# Reshaping a minibinder against a GNAT acetyltransferase

On the surface of a GNAT family acetyltransferase from Pediococcus, neighboring helical segments display a tyrosine, a proline and several leucines, with charged side chains nearby. A 63-residue minibinder covered this patch with its first two helices and the loop between them.

Target sequence: MQPTIRPVSAFTPQHYDLLLLADPSLKSIASYLSRSTTFEMVADQRLIGLVVVRPLANQTAEIMNLAITPKFQRQHFASQLLEFVIEHTSTTGVQKLRIMTGSTSFTQLYLYQKFGFRCVKVLTDHFVNSGYYSEPIHENNLRLRDAIVFERGLLSD

Starting binder: MSFMLEVVKTALKSGNTRILKAIIKHFGSEDEIMEFLKKNITDSEFRRELERQLREFMKKIKQ

A script chose the replacements, making each mutant from the best design so far, the current lead. All structures and binding outcomes described here were computed, not measured.

## Thr10→Ser and Lys25→Arg

The binder's Thr10, in helix 1, rested against target Pro13 and Tyr16, while its Lys25, in helix 2, grazed target Ser134 and Glu135. Against the starting design, this mutant won on predicted affinity and became the current lead.

Ser10 kept only the tyrosine contact, and Arg25 settled against the glutamate. Arginine's long, positively charged side chain may suit that acidic spot, though neither replacement was tested alone.

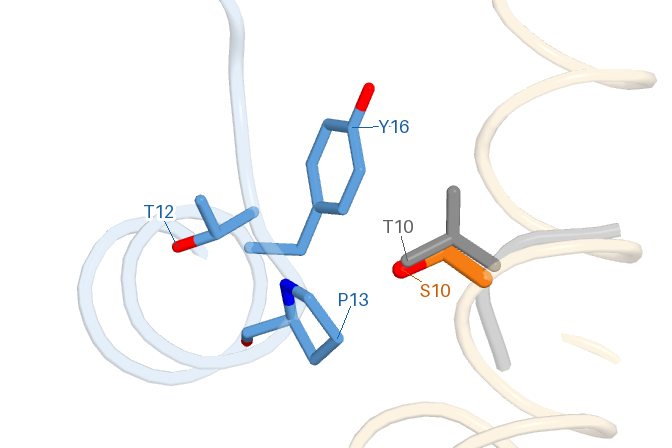
Thr10→Ser, with the old side chain in gray, the new one in orange, and target Thr12, Pro13 and Tyr16 in blue. These views use one predicted model apiece and draw its polar contacts as dashes; only those that persist from model to model count as bonds in the text.

## Ile19→Gln

In the binder's second helix, Ile19 sat among target Pro13, Tyr16, Asp17 and Leu20. Ile19→Gln was a loss for predicted binding.

Glutamine hydrogen-bonded to the proline's backbone and still met the tyrosine and leucine, but binder Ser14 and Asn16 lost their contacts. One hydrogen bond probably could not repay the cost of putting a polar amide in greasy surroundings.

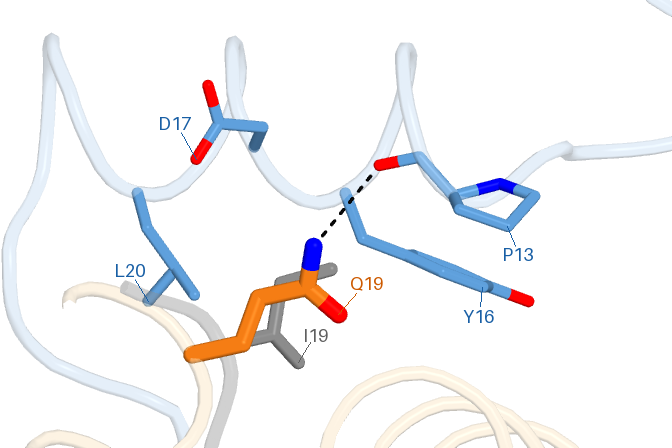
Ile19→Gln beside target Pro13, Tyr16, Asp17 and Leu20.

## Ser10→Met and Arg18→Tyr

Binder Ser10 touched target Tyr16, while Arg18, in helix 2, formed a salt bridge with target Asp17 and lay along Leu20 and Leu21. Next to the current lead, the mutant was predicted to bind far worse.

Met10 added target Pro13, and Tyr18 hydrogen-bonded to the backbone of both leucines. However, the salt bridge vanished, as did contacts from binder Ser14, Asn16 and Ile19. Losing the charge pair plausibly contributed.

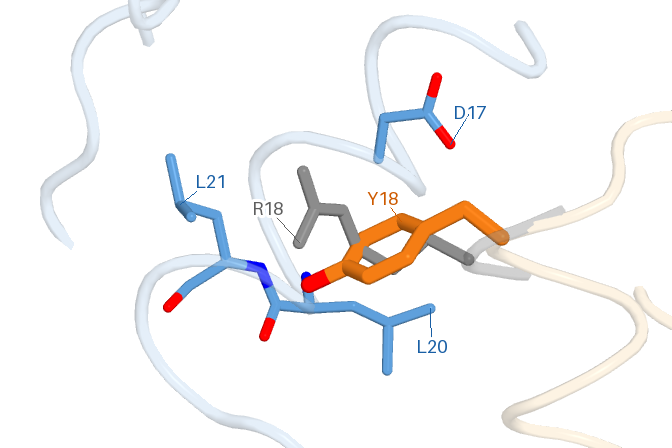
Arg18→Tyr with target Asp17, Leu20 and Leu21.

## Phe3→Met and Ile19→Trp

Phe3, early in the binder's first helix, contacted target Tyr16, Ile29, Ala30 and Leu33, while binder Ile19 sat between target Pro13 and Leu20. Built from the current lead, this mutant was much the weaker binder in the prediction.

It could not be placed reliably on the target. Tryptophan may be too bulky for position 19, although the lost phenyl ring could also have mattered.

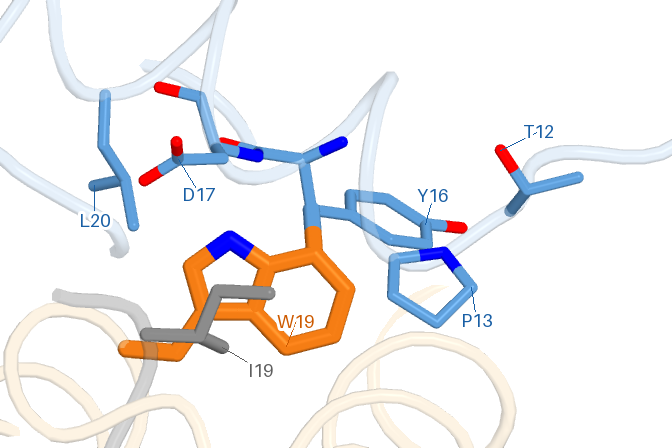
Ile19→Trp with target Thr12, Pro13, Tyr16, Asp17 and Leu20.

## Ser14→Arg and Arg18→Tyr

Ser14, at the end of the binder's first helix, touched target Pro13, and binder Arg18 paired with target Asp17. In the model, these replacements appeared to leave the design far worse at binding.

Arg14 still met the proline but supplied no substitute salt bridge. Tyr18 engaged only target Leu20, including a backbone hydrogen bond, and binder Ser10 and Asn16 lost contacts. The abandoned aspartate was again a likely factor.

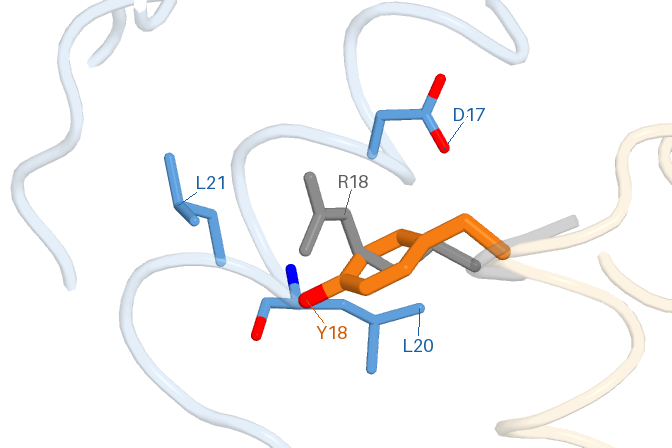
Arg18→Tyr near target Asp17, Leu20 and Leu21.

## Arg18→Lys

This replacement kept the positive charge of binder Arg18, which spanned target Asp17, Leu20 and Leu21. Against the current lead, the mutant lost on computed affinity.

Lysine only brushed the aspartate, with no salt bridge. Binder Asn16 also left that residue, and binder Ile19 left target Leu20. Charge alone seemed insufficient, suggesting that arginine's reach and flat, hydrogen-bonding guanidinium group mattered.

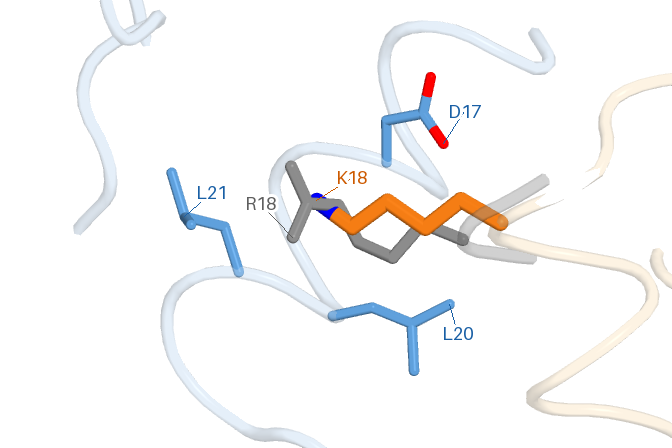
Arg18→Lys alongside target Asp17, Leu20 and Leu21.

## Phe3→Ala and Ala22→Pro

Binder Phe3 covered the target's hydrophobic patch around Ile29 and Leu33, and Ala22, in helix 2, nestled against target Leu20 and Leu26. The pair was a large loss for modelled binding.

No trustworthy bound arrangement emerged. Proline lacks the backbone NH that a helix uses for hydrogen bonding, and alanine offers much less surface than phenylalanine, so either could have been responsible.

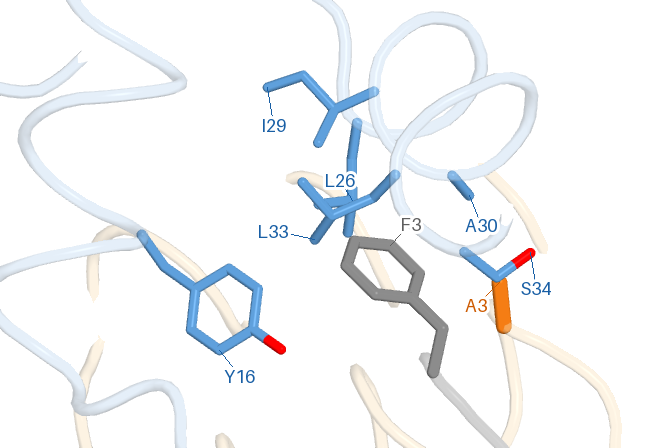
Phe3→Ala with target Tyr16, Leu26, Ile29, Ala30, Leu33 and Ser34.

## Glu6→Ile

Glu6, in the binder's first helix, only skimmed target Tyr16. The mutant was predicted to bind about as well as the current lead, which stayed in place.

Isoleucine made the same glancing contact, while binder Phe3 and His26 shed some of theirs. Position 6 probably lay too far toward the edge for a hydrophobic side chain to help.

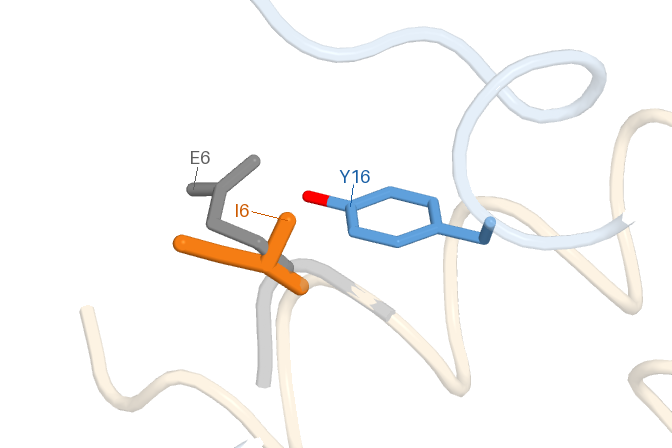
Glu6→Ile next to target Tyr16.

## Met4→Ala and Arg18→Lys

Met4, in the binder's first helix, leaned on target Leu26, while binder Arg18 held the salt bridge to target Asp17. Made from the current lead, this mutant was expected to be the weaker binder by far.

Its position on the target was uncertain. Since the lysine alone had cost less, shortening Met4 probably added to the damage by removing hydrophobic contact.

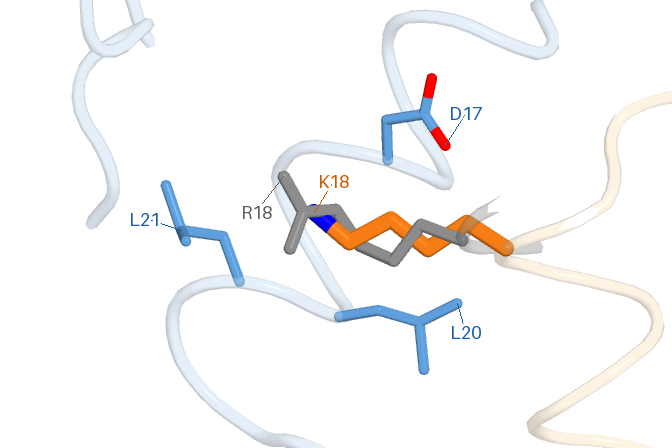
Arg18→Lys with target Asp17, Leu20 and Leu21.

## Arg18→Val

The binder's Arg18 stretched across target Asp17, Leu20 and Leu21. In the model, Arg18→Val appeared to leave the design worse at binding.

Valine hardly reached the aspartate, and binder Asn16 lost its contact there too. A short, uncharged side chain apparently replaced neither the salt bridge nor the contact with the leucines.

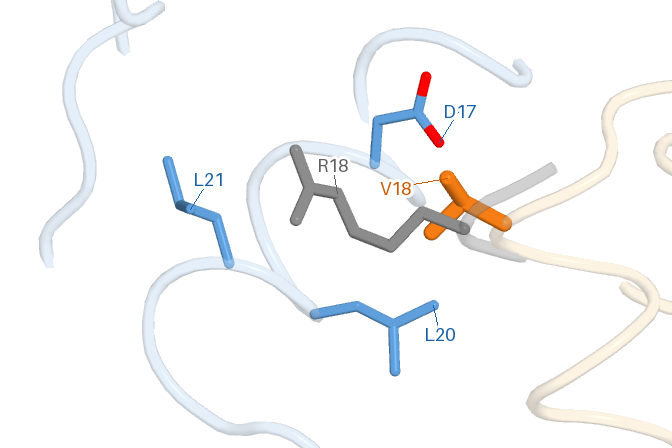
Arg18→Val beside target Asp17, Leu20 and Leu21.

## Ala22→Val

Binder Ala22 sat against target Leu20 and Leu26. Compared with the current lead, the valine mutant lost heavily on predicted affinity.

Valine touched the same leucines, but binder Asn16 came away from target Asp17, and binder Arg18 from target Leu20. Its extra methyl groups may have wedged open a close fit, and valine is also less comfortable than alanine in a helix.

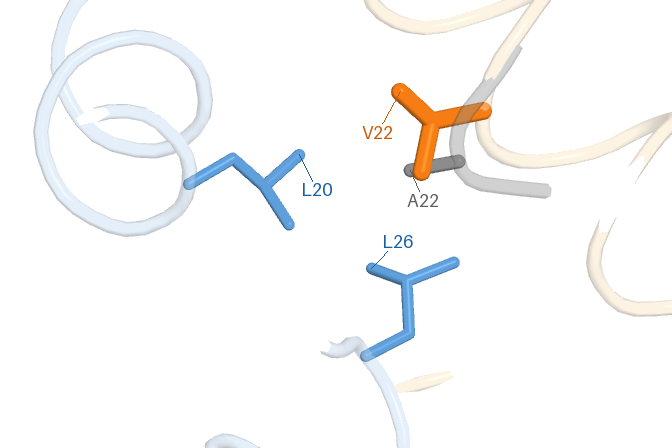
Ala22→Val with target Leu20 and Leu26.

## Ile19→Phe and Arg25→Glu

Binder Ile19 met target Pro13, Tyr16, Asp17 and Leu20, and binder Arg25 lay against target Glu135. Together, the replacements were a large loss for computed binding.

The prediction gave no dependable complex. An aromatic ring may have crowded position 19, and Glu25 may have repelled the target's glutamate, but the effects could not be separated.

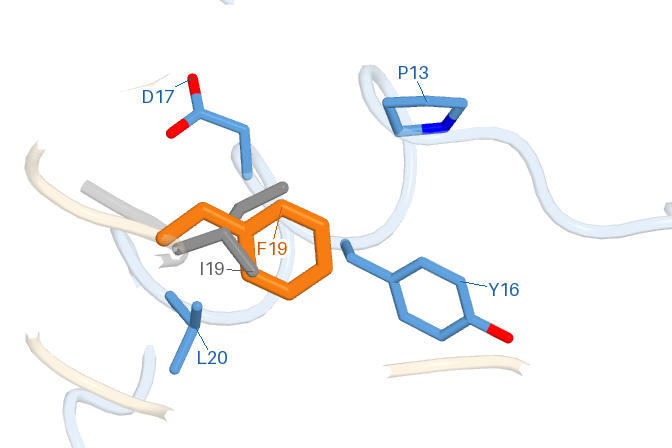
Ile19→Phe among target Pro13, Tyr16, Asp17 and Leu20.

## Ile19→Val and His26→Trp

Binder Ile19 had target Pro13 among its partners, while His26, farther along helix 2, touched target Leu26 and Lys27. Next to the current lead, this mutant was predicted to bind about equally well, and it was not kept.

Val19 lost the proline, which binder Ser10 picked up, and Trp26 added target Ala30. Binder Phe3 and Ile23 gave up contacts, so gains and losses may have cancelled.

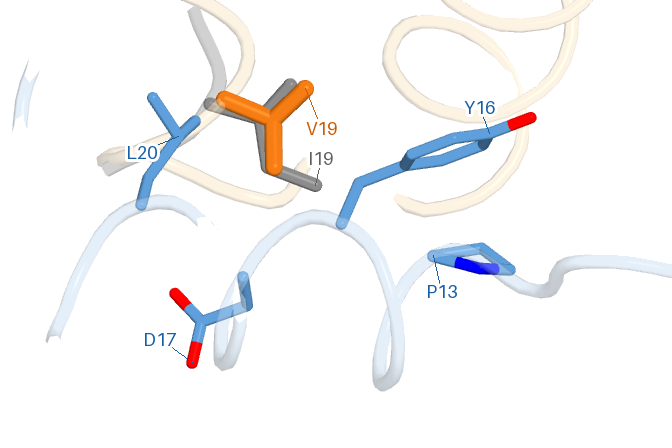
Ile19→Val with target Pro13, Tyr16, Asp17 and Leu20.

## Met4→Arg

The binder's Met4 made a hydrophobic contact with target Leu26. Derived from the current lead, the arginine mutant was modelled as a much weaker binder.

With no reliable placement, its contacts could not explain the result. One reasonable inference is that a charge was costly against the nonpolar leucine.

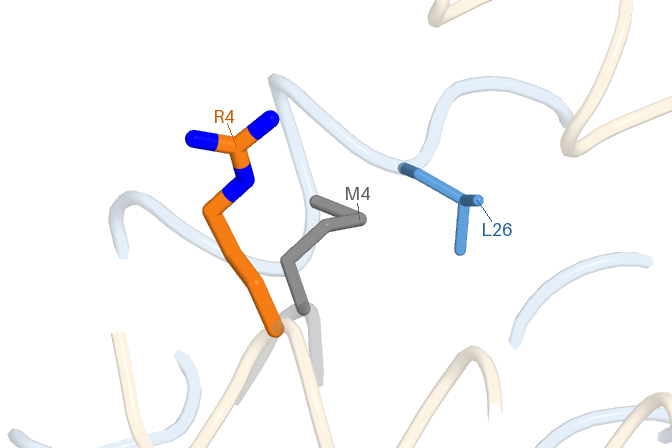
Met4→Arg, laid onto the earlier design's pose, beside target Leu26.

## Phe3→Val and His26→Thr

Binder Phe3 reached target Tyr16, Ile29, Ala30 and Leu33, and binder His26 met target Leu26 and Lys27. In the model, the pair appeared to leave binding no better or worse, so the current lead remained.

Val3 touched target Ala30, Leu33 and Ser34, Thr26 only grazed the histidine's former partners, and binder Asn16 and Arg18 lost some packing. The contacts did not explain the tie, but neither ring seemed essential.

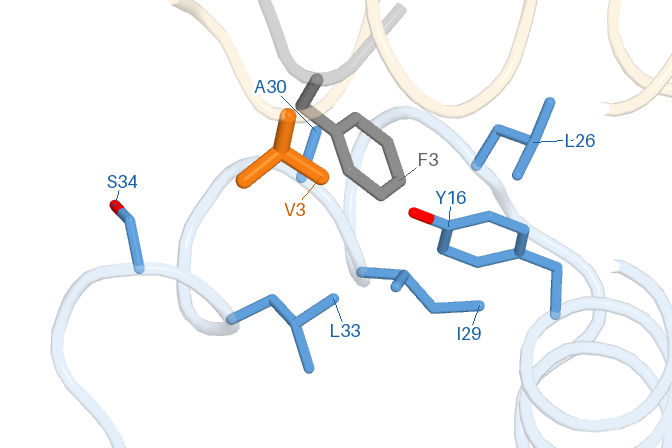
Phe3→Val with target Tyr16, Leu26, Ile29, Ala30, Leu33 and Ser34.

## Ile19→Met

The binder's Ile19 was bordered by target Pro13, Tyr16, Asp17 and Leu20. Against the current lead, the methionine mutant won on predicted affinity and took its place.

Met19 kept the proline, tyrosine and leucine and dropped the aspartate, so added contacts were not the explanation. Its flexible, unbranched chain may have fitted better while remaining nonpolar, unlike glutamine.

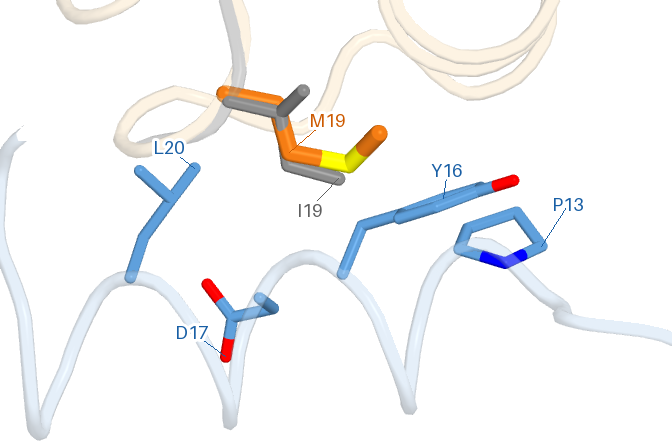
Ile19→Met beside target Pro13, Tyr16, Asp17 and Leu20.

## Arg18→Ile

Now next to Met19, binder Arg18 still paired with target Asp17 and touched Leu20 and Leu21. Arg18→Ile was a loss for predicted binding.

Isoleucine contacted only the aspartate, without a salt bridge, and binder Ser10, Ser14 and Asn16 lost contacts. Arginine may therefore have helped seat the neighboring loop and helix end.

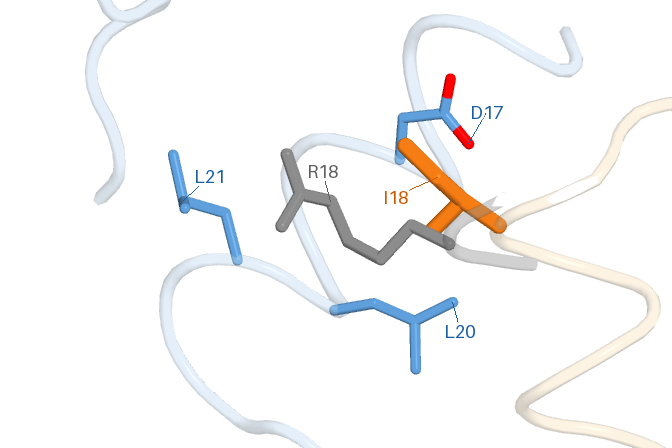
Arg18→Ile with target Asp17, Leu20 and Leu21.

## What this target wants from a binder

The best design carried Thr10→Ser, Ile19→Met and Lys25→Arg. It was predicted to bind far better than the start, with a confidently modelled interface.

Final binder: MSFMLEVVKSALKSGNTRMLKAIIRHFGSEDEIMEFLKKNITDSEFRRELERQLREFMKKIKQ

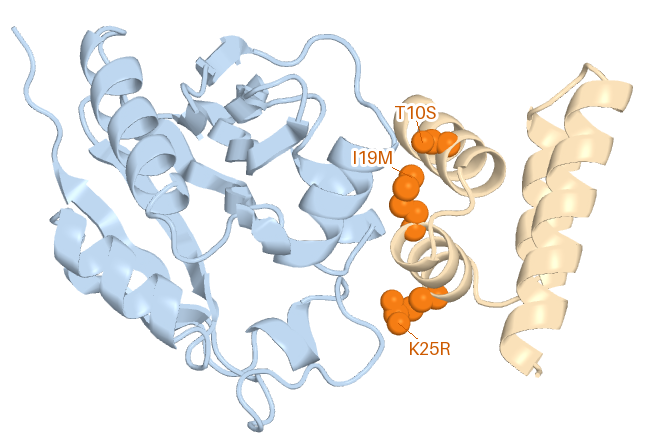
The whole final complex, with the target in pale blue, the binder in pale orange and the side chains that differ from the start as orange spheres.

The predictions favored a hydrophobic center, with binder Met4, Val7, Met19, Ala22 and Ile23 together covering target Tyr16, Leu20 and Leu26. Methionine did best of the residues tried at positions 4 and 19, and position 22 preferred small alanine. Binder positions 3, 6 and 26 accepted some change without benefit.

Around that center, they favored polar partners for the target's acids. Binder Arg18 formed a salt bridge with target Asp17, supported by a hydrogen bond from binder Asn16, and every mutant replacing that arginine fared worse. Binder Arg25 formed a salt bridge with target Glu135 in the final design, though its contribution was never separated from that of Ser10.

The predictions argued against replacing Arg18, even with lysine, and against arginine at position 4, glutamine at 19 or valine at 22. Aromatic rings at 19, proline at 22 and glutamate at 25 also looked risky, though each was seen only alongside another replacement.